The target is an HPF/RaiA family ribosome-associated protein from Bacteroidota, possibly shown here as a single domain; its binder is a nanobody, and both chains are numbered sequentially.

Target sequence: MKIQFNTDKTIIGDERHEDFFTSQIATELDRFQSHISRIEAHLSDENGKKKGIGDMRCLLEARIEGKQPIAVSFQANTMEQAVSGALEKLKASLNTIIGHMQNH

Starting nanobody, the first parent sequence: QVQLQESGGGLVQAGGSLRLSCTTSGLPFRIYIMSWFRQAPGEEREFVGAIFGGRGTTDYADSVKGRFTISRDNAKNTFYLQMNSLKTEDTAVYYCAATSRLDYDDPDAYDYWGQGTQVTVSS

The two are predicted to dock like this:
């Protein structure tokens, strides 16, 4: 399972953040790794205008062997919360898809 | 149960070196930021440095850059603080700590702390 982590140009790229989030994604998706060829993660700053409103969005795309890719996103106040929320959504989708594959 | 335990503190001459260890249990290293803090008498707890992720990216306080190095051994569930060129100002109780928050230089961000180990640097 390969993991690519990207930020939009309004977020200063920080290899500490990339290292942290790549490790989190790898760890939390480890039980699915035999089914996933690639994870693409995109973190963006969605808000320049609204004070105190969640302005971080994480988009996760998983490329699954023999299936269409699945994508989820989650918006939150911090980078950590955006990534964590997107991971929870992705895990829920993977549980459903992997369960159907195993039932065949 | 999460546990953090520091070791390796002691008395050392100025200009000398010392290596601290932090052994962890119940904590998956790869999803936490592992950090060292220090506290001198009458002072607030000060960030020393942190190690991140699977690649082991690090950050250090300006006061210790170039002198201190953080590393880890995932097989032993242990991370280290190598302290070189020690100064009397480095005298403090040193703590290891763990967080999943990105405000990692703020001691209030940390959920897990060791008990501390004393480092004393004599002139």
């Amino acid at each position: 399972m390969k993991i690519q982590f990207n930020t939009d140009k309004t977020i200063i790229g920080d290899e500490r953040h990339e290292d942290f989030f790549t490790s989190q994604i790898a760890t939390e998706l480890d039980r699915f790794q035999s089914h996933i060829s690639r994870i693409e993660a995109h973190l963006s700053d969605e808000n320049g205008k609204k004070k105190g409103i969640g302005d971080m969005r994480c988009l996760l795309e998983a490329r699954i062997e023999g299936k269409q890719p699945i994508a989820v996103s989650f918006q939150a106040n911090t980078m950590e919360q955006a990534v964590s929320g997107a991971l929870e959504k992705l895990k829920a989708s993977l549980n459903t898809i992997i369960g159907h594959m195993q039932n065949h | 149960q999460v546990q953090l335990q520091e070791s390796g503190g002691g008395l050392v001459q100025a200009g000398g070196s010392l290596r601290l260890s932090c052994t962890t249990s119940g904590l998956p290293f790869r999803i936490y930021i592992m950090s060292w803090f220090r506290q001198a008498p009458g002072e607030e707890r000060e960030f020393v440095g942190a190690i991140f992720g699977g690649r082991g990216t690090t950050d250090y306080a300006d006061s210790v850059k170039g002198r201190f190095t953080i590393s880890r051994d995932n097989a032993k569930n242990t991370f280290y603080l190598q302290m070189n060129s020690l100064k009397t100002e480095d005298t403090a109780v040193y703590y290891c700590a763990a967080t999943s928050r990105l405000d990692y230089d703020d001691p209030d961000a940390y959920d897990y702390w060791g008990q501390g180990t004393q480092v004393t640097v004599s002139s």

None of these nanobodies has been made or tested: the structures are models, and every effect on binding is a prediction.

The first mutant carries three substitutions in the nanobody: arginine 30 to histidine (CDR1), arginine 55 to aspartate (CDR2) and leucine 102 to glutamate (CDR3). It is strongly disfavored by the calculation, and the parent sequence stands. In the parent, Arg55 forms a salt bridge with the target's Glu18 and lies against Asp19, while Leu102 is buried among His17, Phe20, Phe21, Met79 and Glu80. Arg30 contributes a backbone hydrogen bond to Ser23. The mutant has no reliable modelled pose, so its new contacts cannot be read. A likely reason is repulsion, since two of the new side chains bring negative charge to places lined by target acids.

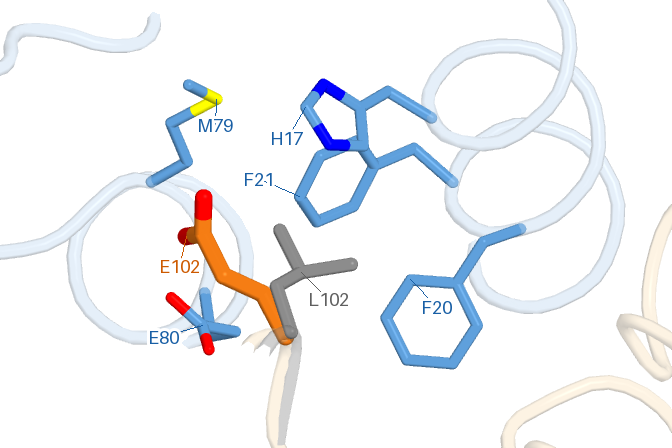
Leucine 102 to glutamate, laid onto the parent's pose, with the old side chain gray, the new one orange and the target's His17, Phe20, Phe21, Met79 and Glu80 blue. Only one of the repeated predictions is pictured each time, with dashes for its possible hydrogen bonds; the text counts only contacts that most of the models share.

The next mutant combines phenylalanine 29 to isoleucine and isoleucine 31 to tyrosine, both in CDR1, with threonine 57 to serine in CDR2. It is expected to be a much weaker binder, so the parent sequence is retained. Phe29 has no lasting contact with the target, and Ile31 rests on Thr27. Thr57 is busier: it packs on Glu15, Arg16 and Asp19, and hydrogen-bonds to Asp19 through both backbone and side chain. Serine keeps the hydroxyl and loses only a methyl group, so the size of the predicted loss is not explained. The model gives no trustworthy placement, and the three substitutions cannot be separated.

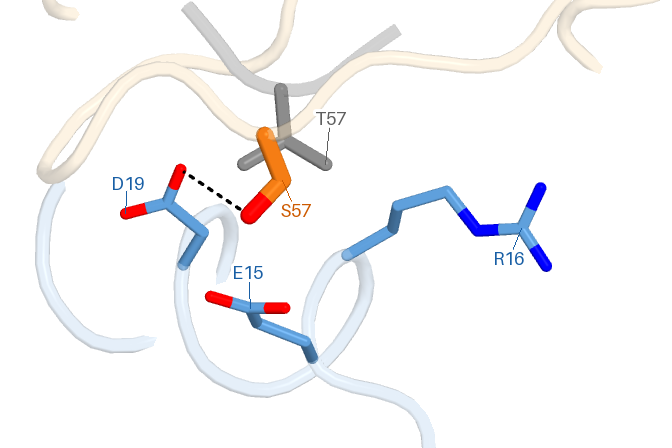
Threonine 57 to serine, with the target's Glu15, Arg16 and Asp19.

Proline 28 to lysine (CDR1), arginine 101 to methionine and aspartate 105 to glutamate (both CDR3) make up another mutant. It is favored by the calculation and becomes the parent sequence. The replaced residues do little at the interface: positions 28 and 105 have no steady contact before or after, and residue 101 only grazes the target's Glu80 in either form. The changes appear nearby instead. Gly53 gains a backbone hydrogen bond to Asp19, and the nanobody's Asp103 no longer sits close to the like-charged Glu80. Relief of that repulsion may contribute, but no single substitution can be credited.

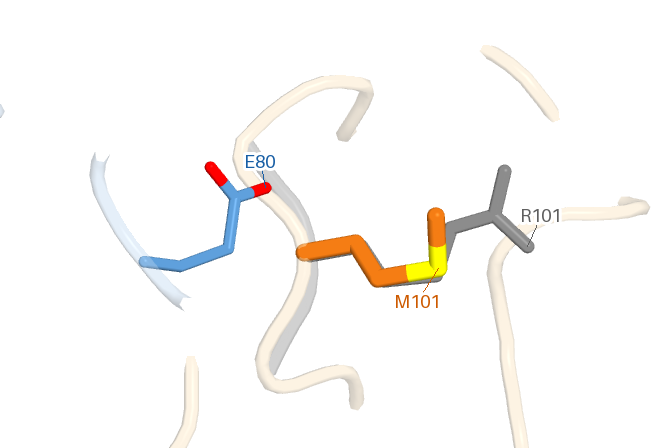
Arginine 101 to methionine, beside the target's Glu80.

Threonine 57 to lysine is tested alone in CDR2. It is predicted to be severely damaging, and the parent sequence is unchanged. The compact threonine had packed on Glu15, Arg16 and Asp19 and hydrogen-bonded to Asp19; with lysine, no dependable pose emerges. Lysine's positive charge might seem welcome beside two acids, but its long chain probably does not fit the space that threonine fills.

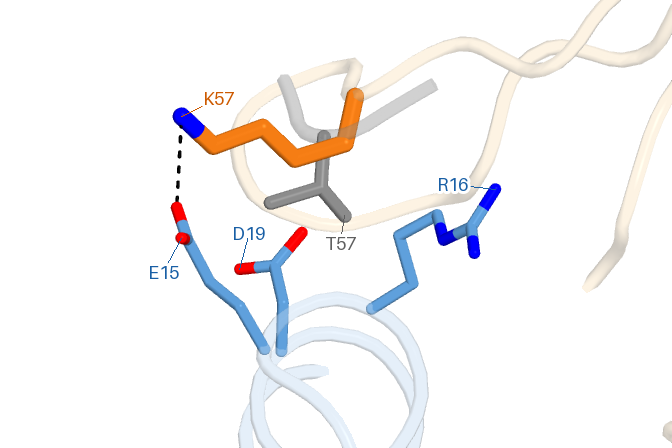
Threonine 57 to lysine, with the target's Glu15, Arg16 and Asp19.

Glycine 56 to serine, also in CDR2, is inferior by the score, though not drastically, and is not carried forward. The backbone hydrogen bond from residue 56 to Asp19 survives, and Phe52 even gains contact with Phe20. Against this, Gly53 loses its backbone hydrogen bond to Asp19 and Leu102 loses touch with Met79. Even a small added side chain seems to disturb the close fit here.

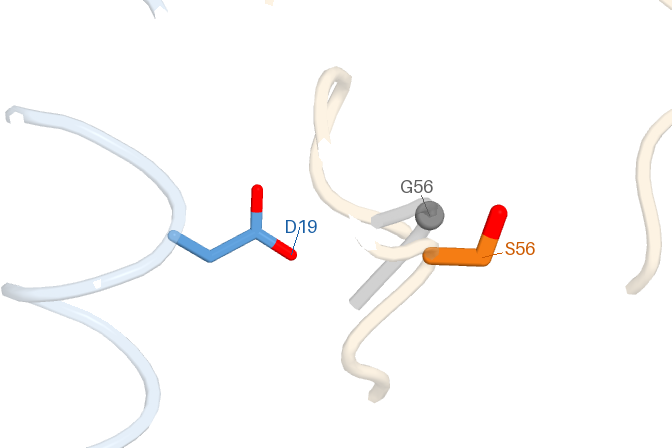
Glycine 56 to serine, with the target's Asp19.

In CDR3, tyrosine 104 to tryptophan is predicted to improve binding, and the mutant becomes the parent sequence. Tyr104 had hydrogen-bonded to the target's Arg16. Trp104 gives up that bond and instead packs on both Arg16 and His17. The larger aromatic surface probably more than repays the lost polar contact.

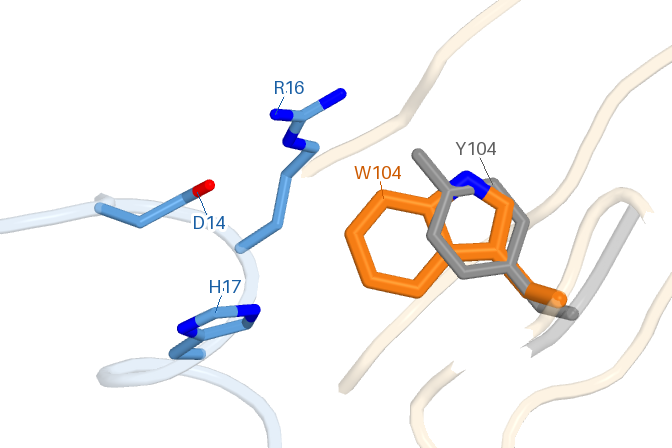
Tyrosine 104 to tryptophan, with the target's Asp14, Arg16 and His17.

Leucine 102 to lysine, in the same loop, is expected to be a far weaker binder, and the parent sequence remains. Leu102 packs on His17, Phe20, Phe21, Met79 and Glu80, and its backbone hydrogen-bonds to Glu80. Lys102 keeps no lasting contact at all. Although Glu80 could in principle attract a positive charge, a charged side chain is probably a poor match for the greasy surface of Phe20, Phe21 and Met79.

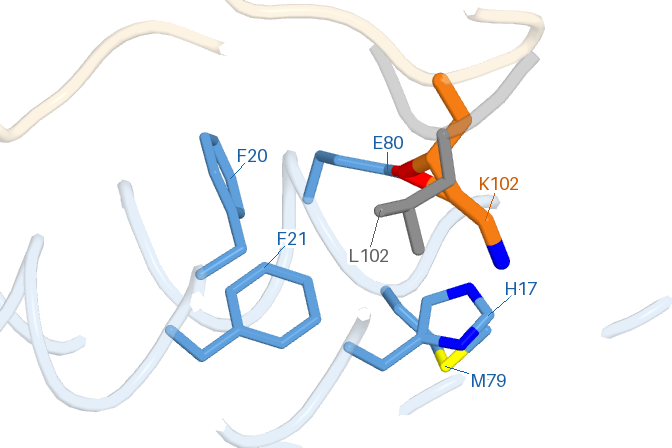
Leucine 102 to lysine, with the target's His17, Phe20, Phe21, Met79 and Glu80.

A further mutant joins glycine 53 to arginine and glycine 54 to histidine in CDR2 with methionine 101 to histidine in CDR3. By the score it is far inferior, so it is set aside. His54 keeps the backbone hydrogen bond to Asp19 and adds packing on Thr22 and Ser23, but Arg53 loses its own bond to Asp19 and merely skims Asp19 and Ser23. His101 touches Phe20 and Glu80 only lightly. Elsewhere, Arg30 trades its backbone hydrogen bond to Ser23 for a salt bridge with Glu28, and comes near the like-charged Lys91. Tyr32 gains packing on Phe20, while Ile31 leaves Thr27 and Leu102 leaves Met79. Bulk added to the glycine loop may push the nanobody out of its better fit, though the share of each substitution is unknown.

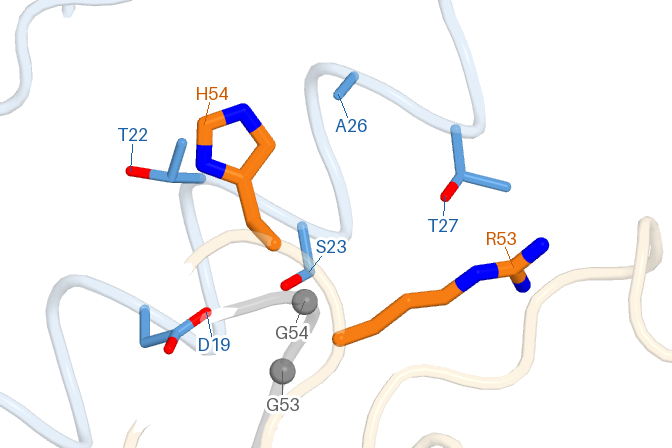
Glycine 53 to arginine and glycine 54 to histidine, with the target's Asp19, Thr22, Ser23, Ala26 and Thr27.

Arginine 30 to glycine, in CDR1, is predicted to be advantageous and enters the parent sequence. Arg30 had met the target through its backbone, in a hydrogen bond to Ser23. Gly30 keeps that bond and adds one between its backbone and that of Gln24, while neighboring Ile31 gains packing on Glu28. Losing a bulky side chain that did little in the parent may let the loop settle closer to the helix.

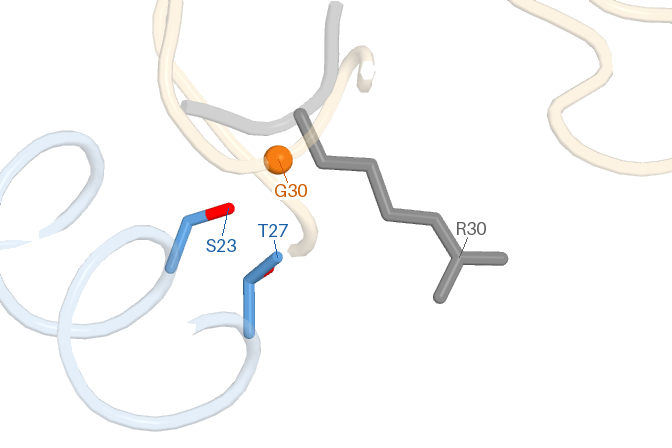
Arginine 30 to glycine, with the target's Ser23 and Thr27.

Isoleucine 33 to threonine (CDR1) is next combined with arginine 55 to tyrosine and glycine 56 to phenylalanine (both CDR2). The calculation strongly disfavors this mutant, and the parent sequence holds. Ile33 packs on Phe20, Arg55 pairs with Glu18 and lies against Asp19, and Gly56 hydrogen-bonds to Asp19 through its backbone. The model settles on no convincing arrangement for the replacements. Tyrosine cannot supply arginine's positive charge, which may explain part of the loss, but the three effects are not isolated.

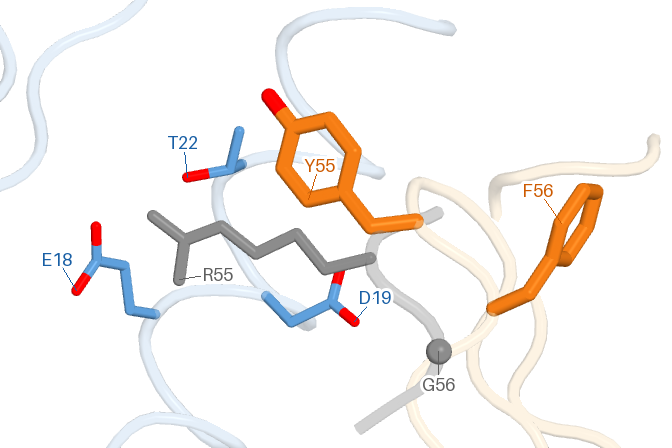
Arginine 55 to tyrosine and glycine 56 to phenylalanine, with the target's Glu18, Asp19 and Thr22.

Three glycines change together in another mutant: glycine 30 to phenylalanine, glycine 53 to glutamate and glycine 54 to lysine. Binding is predicted to be heavily impaired, and the parent sequence is kept. All three glycines approach the target through backbone hydrogen bonds, Gly30 to Ser23 and Gln24, and Gly53 and Gly54 to Asp19. The mutant's pose is too uncertain to show what replaces them. Large side chains probably crowd a backbone that needs to lie close, but which one matters most is unclear.

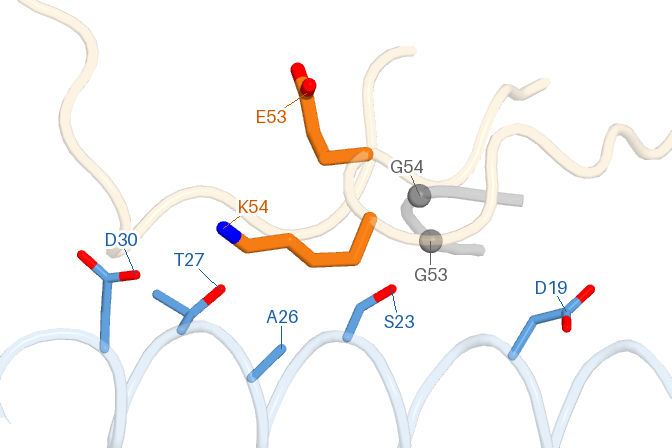
Glycine 53 to glutamate and glycine 54 to lysine, with the target's Asp19, Ser23, Ala26, Thr27 and Asp30.

Glycine 54 to histidine, now alone, is predicted to be tolerated: it scores about level with the parent sequence, which is not replaced. His54 retains the backbone hydrogen bond to Asp19, adds another to Ser23, packs on Ser23 and hydrogen-bonds to Thr27. Meanwhile Ile31 loses its packing on Glu28. The new polar contacts may simply be offset by what is lost.

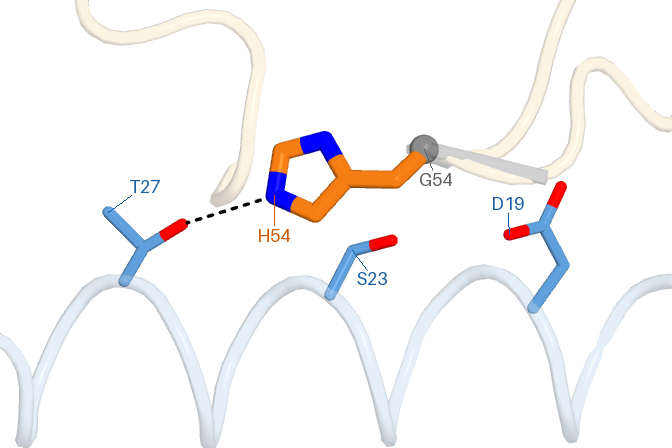
Glycine 54 to histidine, with the target's Asp19, Ser23 and Thr27.

Arginine 55 to aspartate returns as a lone substitution, and is predicted to be severely damaging; the parent sequence stays. Arg55 had formed the salt bridge with Glu18, packed on Glu18 and Asp19, and made a backbone hydrogen bond to Asp19. No plausible pose is recovered with Asp55. Reversing the charge beside two target acids is the likely cause, and here no other substitution shares the blame.

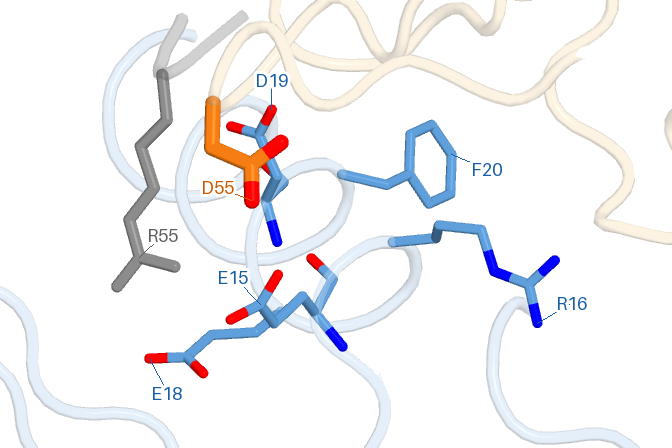
Arginine 55 to aspartate, laid onto the parent's pose, with the target's Glu15, Arg16, Glu18, Asp19 and Phe20.

Isoleucine 33 to proline (CDR1), phenylalanine 52 to isoleucine and aspartate 59 to arginine (both CDR2) form the next mutant. It is expected to be a much weaker binder and is not adopted. Pro33 still packs on Phe20, and Ile52 touches Phe20 as well as the Arg16 that Phe52 had covered. Asp59, however, had formed a salt bridge with Arg16, and Arg59 now sits against that same residue with like charge. In CDR1, Gly30 loses its bond to Gln24 and Ile31 its packing on Gln24 and Glu28, while Gly54 gains a backbone hydrogen bond to Ser23. The charge clash at Arg16 is the plainest suspect, not a proven one.

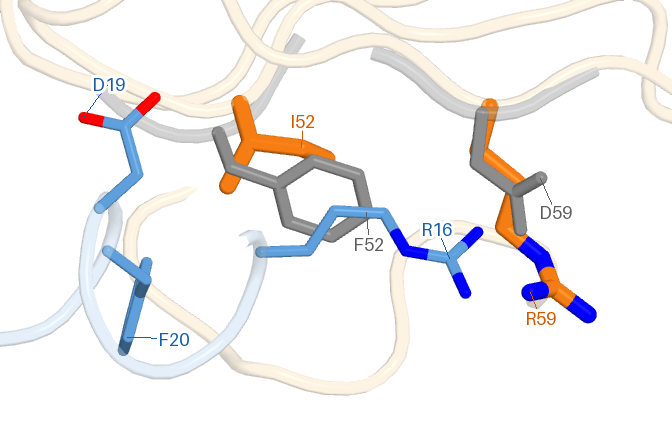
Phenylalanine 52 to isoleucine and aspartate 59 to arginine, with the target's Arg16, Asp19 and Phe20.

Within CDR2, phenylalanine 52 to tryptophan, arginine 55 to lysine and glycine 56 to threonine are combined. This mutant is disfavored by the calculation, and the parent sequence persists. Trp52 does well locally, packing on Arg16 and Phe20 and hydrogen-bonding to the backbone of Arg16. Lys55 keeps its backbone bond to Asp19 but loses the salt bridge with Glu18, and Thr56 loses its bond to Asp19 altogether. Gly53 also loses its bond to Asp19, Asp59 its packing on Arg16, and Ile31 its packing on Glu28. The lost polar contacts probably outweigh tryptophan's gains.

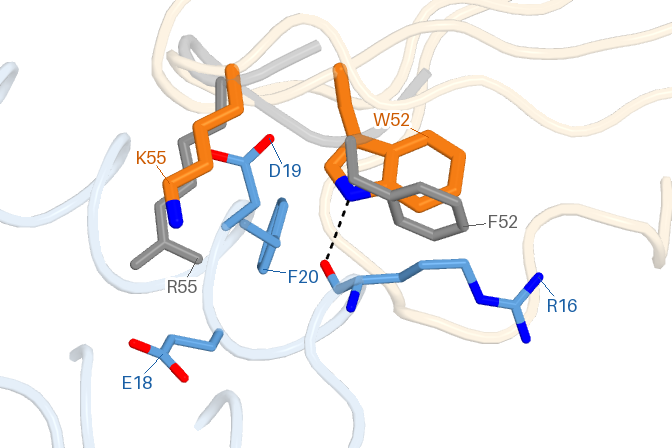
Phenylalanine 52 to tryptophan and arginine 55 to lysine, with the target's Arg16, Glu18, Asp19 and Phe20.

Lysine 28 to arginine, in CDR1, makes no real difference by the score, and the parent sequence is left as it is. Both side chains pack on Thr27, and Arg28 adds a salt bridge with Glu28. That extra pairing may be worth little if the charges are already well satisfied by water.

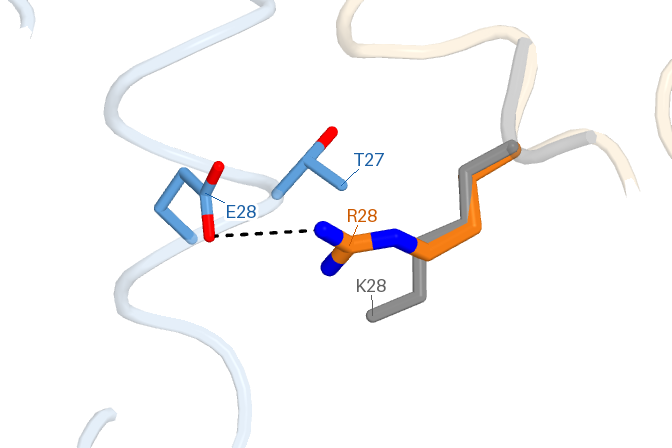
Lysine 28 to arginine, with the target's Thr27 and Glu28.

The best design overall is therefore the parent sequence that includes tryptophan 104 and glycine 30, along with lysine 28, methionine 101 and glutamate 105. It is predicted to be a far stronger binder than the starting nanobody.

Final nanobody: QVQLQESGGGLVQAGGSLRLSCTTSGLKFGIYIMSWFRQAPGEEREFVGAIFGGRGTTDYADSVKGRFTISRDNAKNTFYLQMNSLKTEDTAVYYCAATSMLDWEDPDAYDYWGQGTQVTVSS

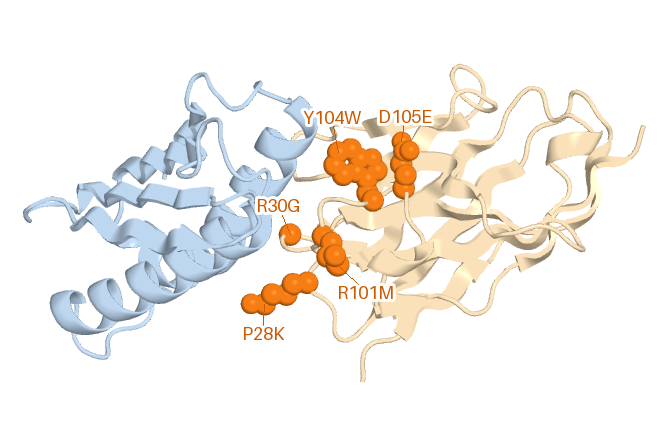
The whole final complex, target pale blue and nanobody pale orange, with the side chains that differ from the start (at positions 28, 30, 101, 104 and 105) as orange spheres.

For this target, the predictions favor a nanobody that matches a helical surface both greasy and charged. Position 102 calls for a hydrophobic side chain such as leucine, set among Phe20, Phe21 and Met79; lysine alone is predicted to ruin it, and glutamate fails in combination. Position 104 favors a broad aromatic, with tryptophan ahead of tyrosine over Arg16 and His17.

Charge should complement the target. Arginine at 55 suits Glu18 and Asp19, and aspartate there is severely damaging by itself; lysine and tyrosine appear only in losing combinations. Aspartate at 59 suits Arg16, although its reversal was tried only alongside other changes.

Compactness matters where the backbone comes close. Glycine is favored over arginine at 30, and over serine at 56. Position 53 probably also prefers glycine, but was changed only in groups, whereas 54 tolerates histidine. Threonine at 57 is much preferred to lysine, and serine there remains unresolved. Ile33 and Phe52 supply hydrophobic contact with Phe20 and Arg16, but their replacements were never isolated. At 28, lysine and arginine are predicted to serve equally well. What the predictions advise against is negative charge near Glu18 and Asp19, a charged residue in the leucine 102 pocket, and bulk added to the tight glycine turns without testing each position alone.